The binder covers a mostly helical patch on an HNH nuclease domain-containing protein from Pseudomonadota. One helix and the loop after it present small and aromatic side chains along with accessible backbone groups, and two segments from later in the chain complete the surface. The binder is an antibody Fv, and residues are numbered sequentially along each chain, not by an antibody scheme.

Target sequence: MSRTTEAERLVVQRVGQGIFREALLAYWGGRCPMTGISDPALLRASHIVPWSQCDNDAHRLDVHNGLLLSALWDAAFDAGLVSFTDDGSVLFSSKLTPDARGVLTSCSTDKLCGLTGAHAVNLRRHRQMYGFCD

Starting design: VH: EVQLVESGGGLVQPGGSLRLSCAASGFTFSESNMHWVRQAPGKGLEWVGWIFVGTRNTNYADSVKGRFTISADTSKNTAYLQMNSLRAEDTAVYYCARGKLILSESGSFAFYIDYWGQGTLVTVSS VL: DIQMTQSPSSLSASVGDRVTITCRASQDIDDILAWYQQKPGKAPKLLIYSASSLASGVPSRFSGSGSGTDFTLTISSLQPEDFATYYCQQSDLWTSTFGQGTKVEIK

Backbone model:
């Protein structure tokens, strides 16, 4: 029954992440909700609860476990340097340098719109994983 | 139980406007994908457009782009279809419907409609 | 734009008959096809999704098959409540197209 090699497991993960990106492009309208950037090369499909930490494949592919973010916001979110409250207010880690915070905020909204209760469940886990206060 | 109730249909003159409402219950509306589908008298089904309620992102059939707008109010669990610049060919029963996002065996996302309202008639006539 | 063509546009059949309705897509749509039943004066009802998966509560006499461009809805033994119009639908994440419908009438 168990016949998956490491190479096969990595291929399934990569295909799943590409599928996830397509769904997030449709759900978020091809646009970062923080910056308004819509250039596809500058957008990343960001898991809220990271792929490896998801409960099952349905969770991994749920659009409510994802944000479509510009490259810098994605890198900051994925590294736990930023997170969001249930209602979309930005939380900054004390590890984020003042210069990086300034760049992140200079051409961005101060609130992530479009979050649902299902996003909130995932965001609570993100905050817990990276030590943000509620 | 899932319920979708359309309202706001009626008689309107060409070039006029009309707003349809779709009151939803029995599911988490803010997390849903809502559709409008129309059917001209004695004719088949024609997809009009969808909204992802959470992000308010929408998409439309070419036949209605620029004239119709889909929106949602999560505080009222209601989707709307704003129809402007109406034409005689817009005469139809308008259904609101709930879409389900599904992953095909080929690895592509799509949707199908799992629940339909009973429809509301829009007549565009002089 | 993907076009969906159903055949036949109408048919007459008797209770107990095997009925076959086809749907052809203008291009390959994999297995992303749904079938709906609509009775006069009523809203459509989902029968089949993903070409062959039976929706909840749909009798097992309904079945779907096909992939690519050619799809079939089969009713193995027609019942009085099955006299209706049947539509196929394709979609992707962005848009959707219905076939023009197949009316199944009592003979």
């Amino acid at each position: 029954m168990s016949r998956t090699t490491e190479a096969e497991r990595l291929v399934v993960q990569r295909v799943g992440q590409g599928i996830f990106r397509e769904a997030l492009l449709a759900y978020w309208g091809g646009r970062c909700p923080m910056t308004g950037i819509s250039d596809p090369a500058l957008l990343r499909a960001s898991h809220i609860v990271p792929w490896s930490q998801c409960d099952n494949d349905a969770h991994r592919l749920d659009v409510h476990n994802g944000l479509l973010l510009s490259a810098l916001w994605d890198a900051a979110f994925d590294a736990g340097l930023v997170s969001f409250t249930d209602d979309g207010s930005v939380l900054f880690s004390s590890k984020l340098t003042p210069d990086a915070r300034g760049v992140l905020t200079s051409c961005s909204t101060d609130k992530l719109c479009g979050l649902t209760g299902a996003h909130a469940v995932n965001l609570r886990r993100h905050r817990q994983m990276y030590g943000f206060c509620d | 139980e899932v319920q979708l109730v359309e309202s706001g249909g009626g008689l309107v003159q060409p070039g006029g406007s009309l707003r349809l409402s779709c009151a939803a219950s029995g599911f988490t509306f803010s997390e849903s994908n809502m559709h409008w589908v129309r059917q001209a008298p004695g004719k088949g089904l024609e997809w009009v457009g969808w909204i992802f309620v959470g992000t308010r992102n929408t998409n439309y059939a070419d036949s209605v782009k620029g004239r119709f707008t889909i929106s949602a109010d999560t505080s009222k669990n209601t989707a709307y279809l704003q129809m402007n610049s109406l034409r005689a060919e817009d005469t139809a029963v308008y259904y609101c419907a709930r879409g389900k996002l599904i992953l095909s065996e080929s690895g592509s996302f799509a949707f199908y409609i799992d629940y339909w309202g009973q429809g509301t008639l829009v007549t565009v006539s002089s | 734009d993907i076009q969906m063509t159903q055949s036949p546009s109408s048919l007459s059949a008797s209770v107990g008959d095997r009925v076959t309705i086809t749907c052809r897509a203008s291009q390959d749509i994999d297995d992303i096809l749904a079938w709906y039943q609509q009775k006069p004066g009523k809203a459509p009802k989902l029968l089949i999704y993903s070409a062959s998966s039976l929706a909840s509560g749909v009798p097992s006499r309904f079945s779907g098959s096909g992939s690519g461009t050619d799809f079939t809805l089969t009713i193995s033994s027609l019942q009085p409540e099955d006299f209706a119009t049947y539509y196929c639908q394709q979609s992707d994440l962005w848009t959707s197209t219905f076939g023009q419908g197949t009316k199944v009438e009592i003979k």

All structures and binding changes described here come from computation, and none has been measured in the lab. Binder residues are labelled heavy or light, and the residues they contact belong to the target.

At the start, heavy Phe52, Thr55 and Asn57 in CDR-H2 cover the target from Ala26 to Gly29, with light Leu93 and Trp94 in CDR-L3 also resting on Ala26. In CDR-H3, heavy Leu103 and Phe109 meet Ile19, and the phenylalanine also reaches Ala23. Heavy Glu31 in CDR-H1 lies against His64, Thr116 and Ala118.

## Step 1: heavy 55

Heavy Thr55 to Pro strengthens predicted binding to the target. The threonine packs against Tyr27 and Trp28 and hydrogen-bonds to the backbone of Tyr27. Proline gives up that bond but stays against both aromatic residues. Its compact nonpolar ring suits such neighbours and may also stiffen CDR-H2, which could outweigh the lost bond. This variant becomes the current lead.

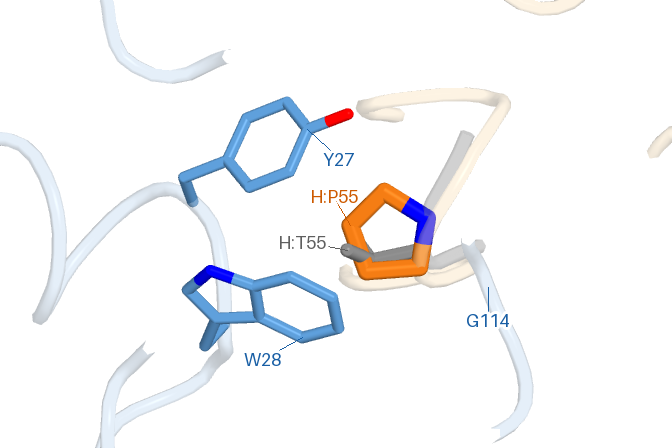
Heavy Thr55 to Pro beside target Tyr27 and Trp28, with the old side chain in gray, the new one in orange and target residues in blue. Here and below, any dashes link polar atoms that lie close in one sampled model; the description keeps to bonds found in a majority of the models.

## Step 2: heavy 103 and light 93

Together, heavy Leu103 to Asp and light Leu93 to Ile sharply reduce predicted binding. In the current lead, heavy Leu103 only grazes Ile19 and Leu61, while light Leu93 sits on Ala26. The variant docks in a shifted position, where the aspartate forms a salt bridge with Arg21 and the isoleucine lies against Gly30. The new charge pair evidently does not compensate for disturbing the earlier fit, though this step cannot divide the loss between the substitutions. Neither is kept.

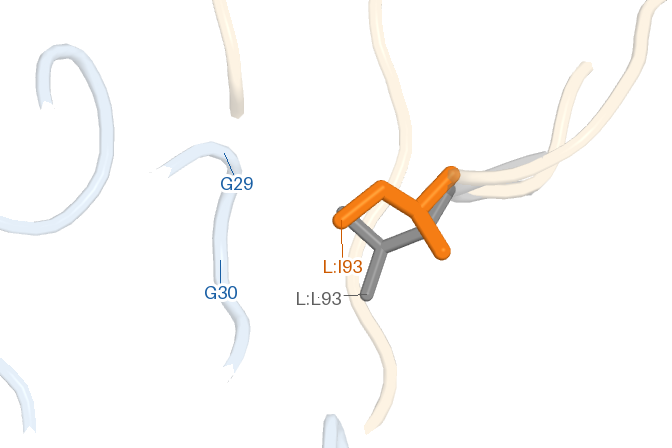
Light Leu93 to Ile near target Gly29 and Gly30, with the old binder laid onto the new pose.

## Step 3: heavy 31

The heavy Glu31 to Leu mutant looks like a setback in the predictions. The glutamate lies along Thr116 and Ala118 and hydrogen-bonds to the backbone of Ala118. Leucine touches both residues and His64 as well, but its side chain cannot form a hydrogen bond. This part of the target appears to value a polar partner above extra nonpolar contact, and the glutamate stays.

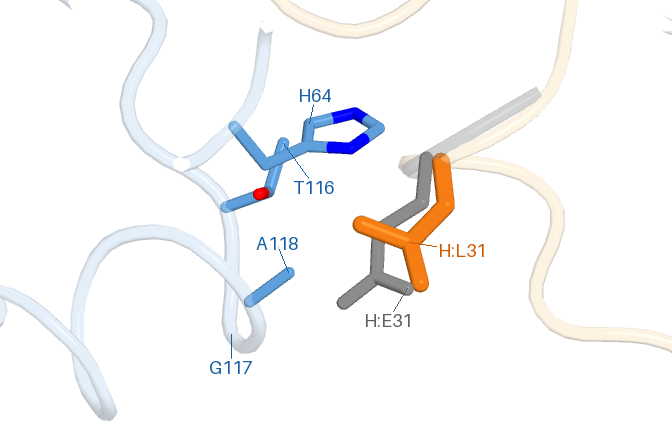
Heavy Glu31 to Leu among target His64, Thr116 and Ala118.

## Step 4: heavy 30 and 52

With heavy Ser30 to Asp and heavy Phe52 to Trp, predicted binding improves over the current lead. Serine barely reaches Thr116, whereas aspartate settles against it. At heavy 52, the phenylalanine covers Ala26 and Tyr27, and the larger tryptophan spans Tyr27 and Val63, linking the helix to a neighbouring loop.

Other contacts appear too: the backbone of heavy Glu31 hydrogen-bonds to His64, light Leu93 meets Ala23, and light Trp94 meets Leu25. This suggests a closer fit across the interface, although neither substitution can be credited alone. Both are carried forward in the new lead.

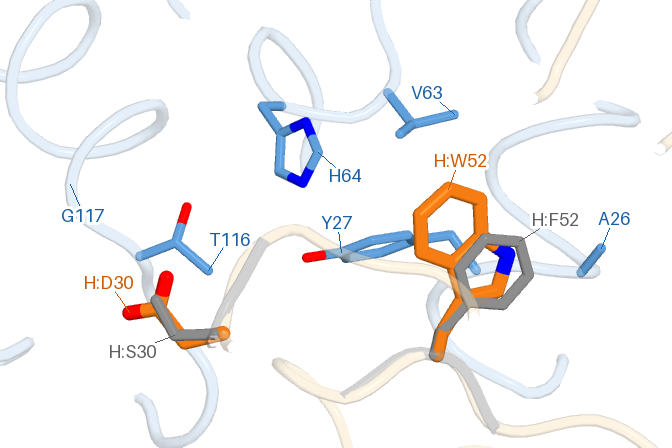
Heavy Phe52 to Trp and heavy Ser30 to Asp, with target Ala26, Tyr27, Val63 and Thr116.

## Step 5: heavy 30 and 107

Introduced together, heavy Asp30 to Leu and heavy Gly107 to Gln are roughly neutral for predicted binding. Leucine rests on Thr116 as the aspartate does, so that contact does not seem to need a charge. In CDR-H3, the glycine skims Ile19, and glutamine adds only a faint touch on Val15. The hydrogen bond from the heavy Glu31 backbone to His64 disappears without an evident net cost. The current lead is unchanged.

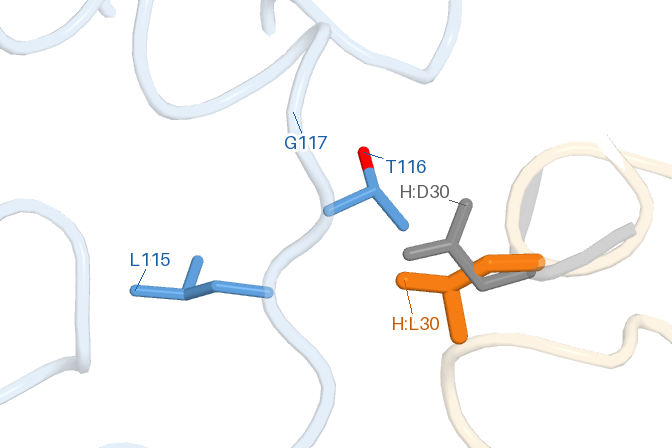
Heavy Asp30 to Leu next to target Thr116.

## Step 6: heavy 107 and light 93

Heavy Gly107 to Ala with light Leu93 to Trp weakens predicted binding. The alanine remains peripheral, brushing Val15 as well as the Ile19 that glycine skims. Light Leu93 lies along Glu22, Ala23 and Ala26, and tryptophan retains Glu22 and Ala23 but leaves Ala26. Elsewhere, heavy Trp50 picks up Ala26 and heavy Leu103 settles onto Leu61.

A bulky ring may fit this face of the helix less well than leucine, but the alanine could also contribute by restricting the loop. Both substitutions are dropped.

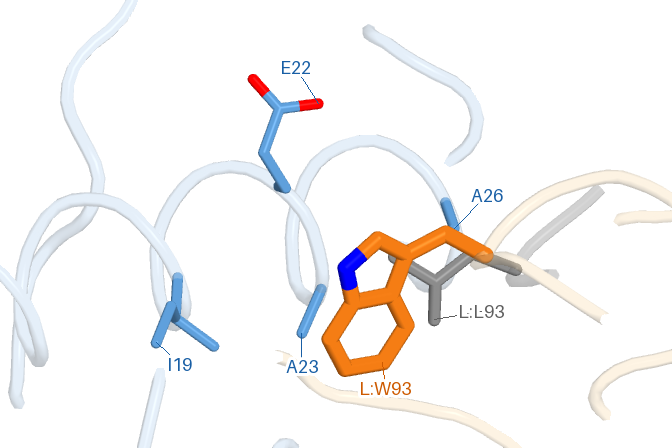
Light Leu93 to Trp along target Glu22, Ala23 and Ala26.

## Step 7: heavy 31 and 55

The combination of heavy Glu31 to Asp and heavy Pro55 to Ser leaves predicted binding about as it was. The shorter aspartate keeps the bond from its backbone to His64 and hydrogen-bonds to Thr116, giving up the glutamate's packing and its bond to Ala118. Serine loses proline's contact with Trp28, but stays against Tyr27 and hydrogen-bonds to it through both backbone and side chain. Heavy Trp50 also gains contact with Ala26.

New polar contacts plausibly balance the lost packing, though one substitution could be masking the other. The current lead stands.

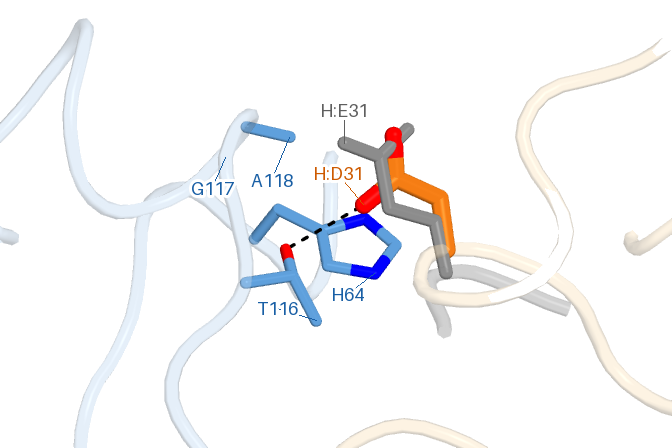
Heavy Glu31 to Asp near target His64, Thr116 and Ala118.

## Step 8: heavy 55 and 103

The variant carrying heavy Pro55 to Phe and heavy Leu103 to Asp looks like a major loss for predicted binding. It has no reliable docked structure, so its contacts cannot be read. Phenylalanine may be too large for proline's place against Tyr27 and Trp28, while aspartate puts a charge where leucine borders the nonpolar Ile19 and Leu61. Either could be responsible, and neither is retained.

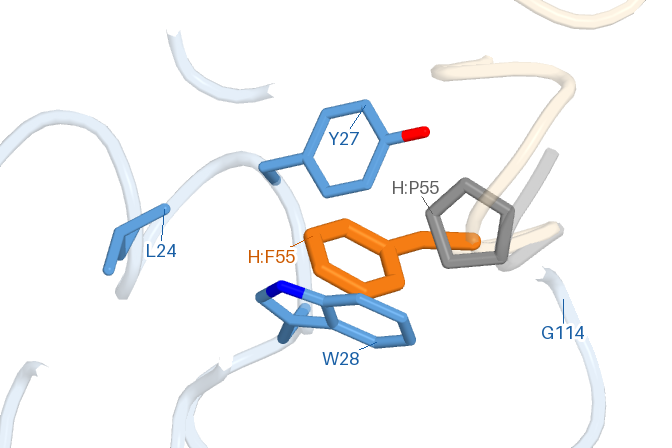
Heavy Pro55 to Phe near target Tyr27 and Trp28, with the variant laid onto the earlier design's pose.

## Step 9: heavy 57 and 101

With heavy Asn57 to Leu and heavy Leu101 to Gly, predicted binding falls far below that of the current lead. The asparagine hydrogen-bonds to the backbone of Ala26 and fits against Trp28 and Gly29, while heavy Leu101 makes only glancing contact with Val63. The variant cannot be placed on the target with confidence. Leucine at heavy 57 cannot supply the side-chain bond, and glycine may loosen CDR-H3, but their effects are not separable here. Both are discarded.

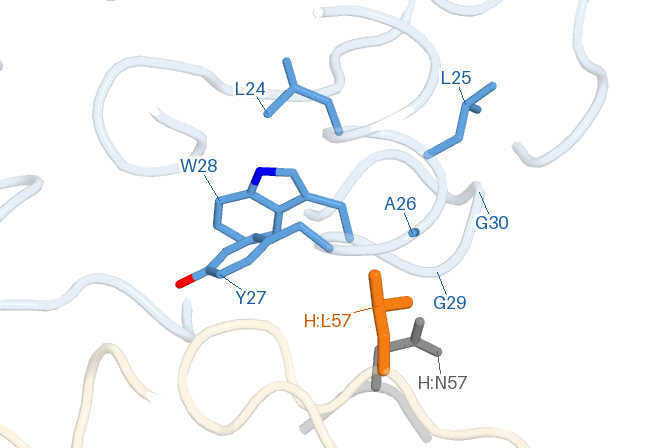
Heavy Asn57 to Leu near target Ala26, Trp28 and Gly29, with the variant laid onto the earlier design's pose.

## Step 10: heavy 52 and 57

Introduced as a pair, heavy Trp52 to Ile and heavy Asn57 to Tyr are a severe setback for predicted binding. No dependable binding position emerges. Isoleucine lacks the broad ring that spans Tyr27 and Val63, and tyrosine brings a large ring to the spot where asparagine approaches the Ala26 backbone. The pair may therefore leave a gap in one place and crowd another. The current lead is retained.

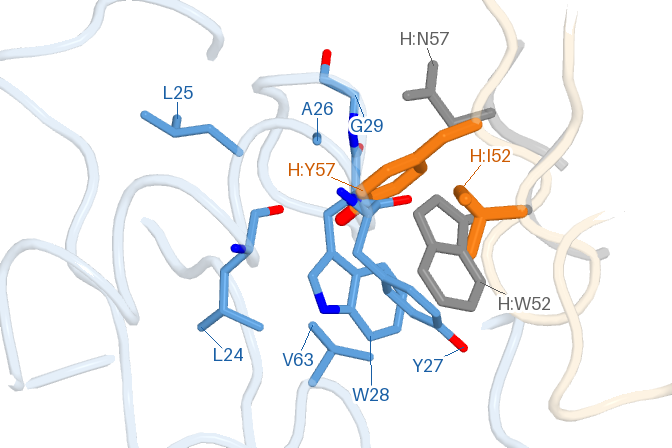
Heavy Asn57 to Tyr and heavy Trp52 to Ile near target Ala26, Tyr27 and Val63, with the variant laid onto the earlier design's pose.

## Step 11: heavy 103

Heavy Leu103 to Asp, on its own, greatly weakens predicted binding. The leucine's light touch on Ile19 and Leu61 gives way to no consistent target contact, and the heavy Glu31 backbone loses its bond to His64. These small changes hardly explain so large a drop. A charge may be unwelcome near this nonpolar patch, or it may alter the shape of CDR-H3.

The substitution is not kept. It could account for much of the loss in steps 2 and 8, so those steps say little about the substitutions that accompany it.

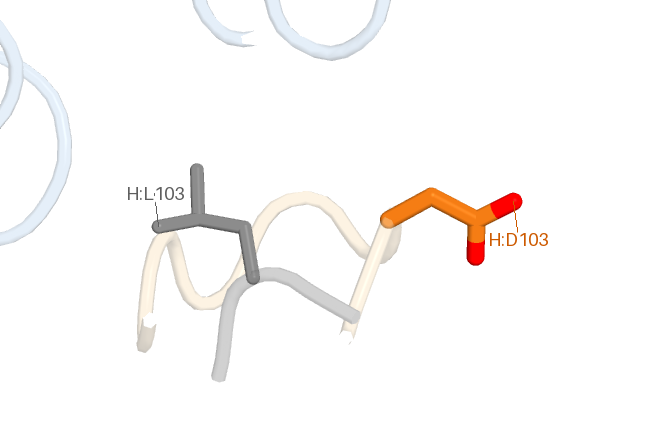
Heavy Leu103 to Asp, with the old binder laid onto the new pose and no target residue close enough to be drawn.

## Step 12: heavy 57

By itself, heavy Asn57 to Tyr steeply reduces predicted binding. The variant has no trustworthy placement on the target, so the explanation rests on the old contacts. Asparagine fits against Trp28 and Gly29 while bonding to the Ala26 backbone, and tyrosine's hydroxyl probably sits too far out on too bulky a ring to do the same. This substitution is enough to explain step 10, leaving the effect of isoleucine at heavy 52 unresolved. The asparagine stays.

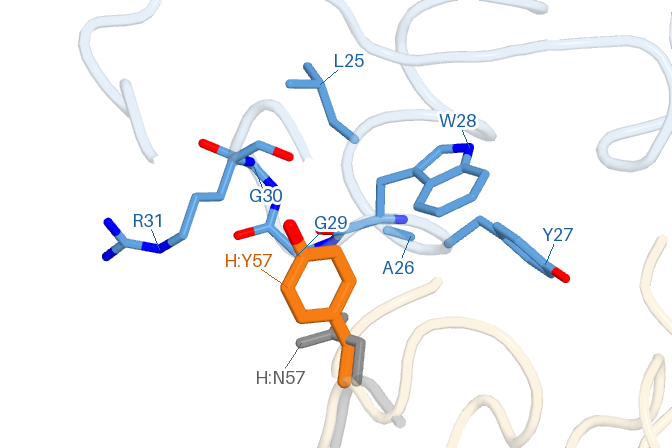
Heavy Asn57 to Tyr near target Ala26, Trp28 and Gly29, with the variant laid onto the earlier design's pose.

## Step 13: heavy 55

The heavy Pro55 to Leu mutant looks much poorer in predicted binding. Leucine keeps proline's contacts with Tyr27 and Trp28 and extends to Gly114. Across the interface, however, light Leu93 loses Ala26 and light Trp94 loses Leu25. The longer side chain may tilt the Fv enough to loosen the light chain's hold. Size is a likelier cause than the loss of proline's rigidity, since serine is tolerated here in step 7. Proline remains in the current lead.

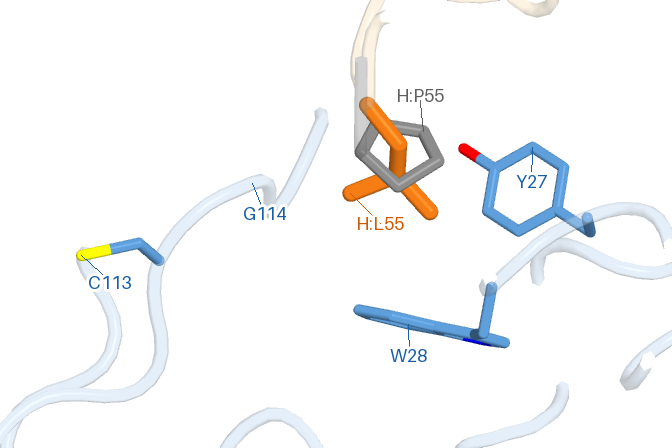
Heavy Pro55 to Leu beside target Tyr27, Trp28 and Gly114.

## Step 14: heavy 57 and 103

With heavy Asn57 to Thr and heavy Leu103 to Tyr, predicted binding holds roughly steady against the current lead. Threonine replaces the asparagine's bond to the Ala26 backbone with bonds to the backbone at Tyr27 and Gly29, and its packing moves from Trp28 to Tyr27 while keeping Gly29. A small polar residue thus seems able to engage this stretch in more than one way.

Tyrosine lies firmly against Ile19 and Leu61, which leucine only grazes. Heavy Phe109 also gains Leu61, while light Leu93 loses Ala26. The exchanges bring no net advantage, and the pair is not carried forward.

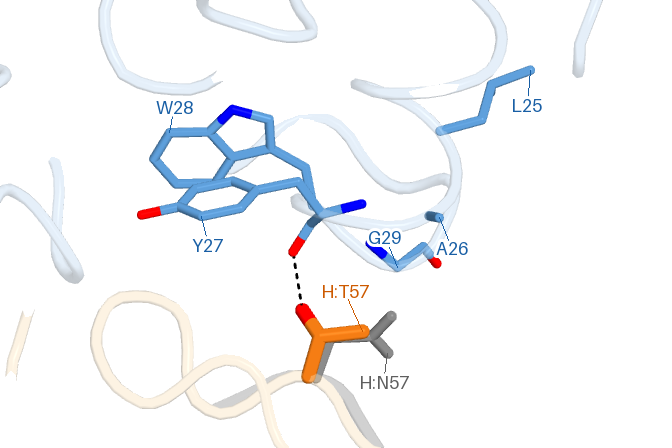
Heavy Asn57 to Thr beside target Ala26, Tyr27 and Gly29.

## Step 15: heavy 31 and 57

Made together, heavy Glu31 to Ser and heavy Asn57 to Asp are a large setback for predicted binding. The variant's position on the target is too uncertain to assign contacts. Serine may be too short to reproduce the glutamate's bond to the Ala118 backbone. Aspartate matches asparagine in size, but normally cannot donate a hydrogen bond and would likely face the Ala26 carbonyl with a negative charge. Neither substitution is tested alone, and neither is kept.

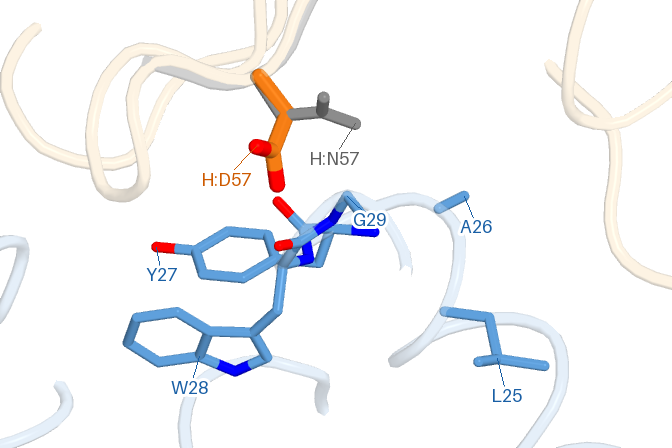
Heavy Asn57 to Asp near target Ala26, Trp28 and Gly29, with the variant laid onto the earlier design's pose.

## Step 16: heavy 112

Heavy Tyr112 to Leu leaves predicted binding essentially unchanged. Neither side chain makes lasting contact with the target from this CDR-H3 position, which is consistent with the neutral result. The current lead keeps its tyrosine.

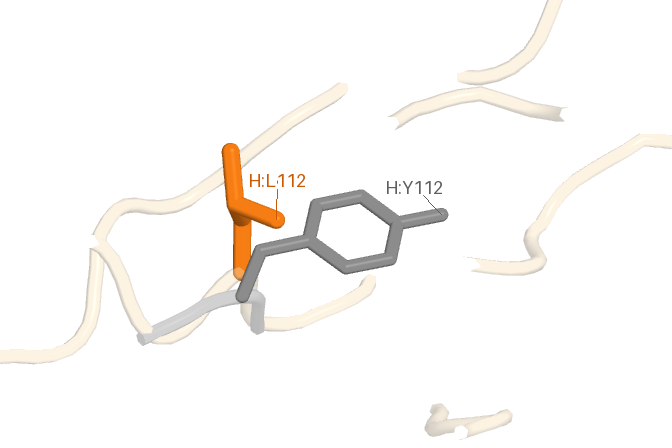
Heavy Tyr112 to Leu, with no target residue close enough to be drawn.

## The resulting design

The best design overall is the one from step 4, carrying heavy Ser30 to Asp, Phe52 to Trp and Thr55 to Pro. Its predicted binding is far better than that of the starting design, and its interface is modelled with confidence.

Final design: VH: EVQLVESGGGLVQPGGSLRLSCAASGFTFDESNMHWVRQAPGKGLEWVGWIWVGPRNTNYADSVKGRFTISADTSKNTAYLQMNSLRAEDTAVYYCARGKLILSESGSFAFYIDYWGQGTLVTVSS VL: DIQMTQSPSSLSASVGDRVTITCRASQDIDDILAWYQQKPGKAPKLLIYSASSLASGVPSRFSGSGSGTDFTLTISSLQPEDFATYYCQQSDLWTSTFGQGTKVEIK

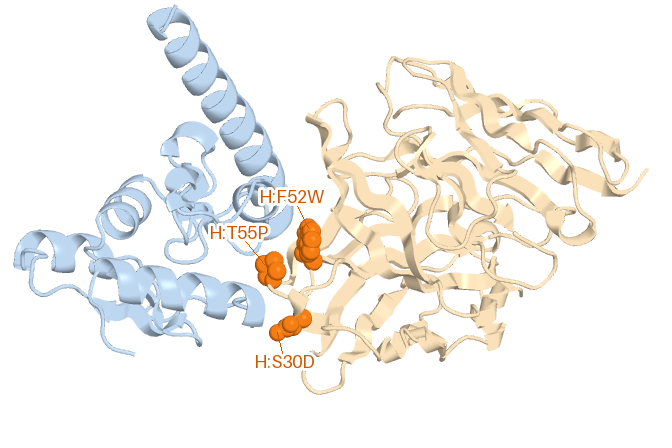
The whole final complex, with the target in pale blue, the binder in pale orange and the side chains that differ from the start as orange spheres.

## What the target wants

The predictions favor a close fit between CDR-H2 and the target stretch from Ala26 to Gly29. Heavy 55 suits a compact residue against Tyr27 and Trp28, with proline the best tried. Heavy 57 suits a small, uncharged polar side chain that can bond to the target backbone: asparagine, or threonine in the one pairing tested. Tryptophan at heavy 52 spans Tyr27 and Val63, although its benefit is seen only together with heavy Asp30.

Around that centre, the predictions favor a hydrogen-bonding residue at heavy 31, such as glutamate, facing Thr116 and Ala118. Heavy 30 appears more permissive. Nonpolar side chains cover the helix, with heavy Phe109 on Ile19 and Ala23, light Leu93 along Glu22, Ala23 and Ala26, and light Trp94 on Leu25 and Ala26. Heavy Phe109 and light Trp94 are never varied, so their importance is inferred from contacts alone.

The substitutions most clearly disfavored in the predictions are leucine at heavy 31 or 55, tyrosine at heavy 57, and aspartate at heavy 103, even though the leucine it replaces makes little contact. Leucine or aspartate at heavy 57 and tryptophan at light 93 also warrant caution, though they are tested only in pairs.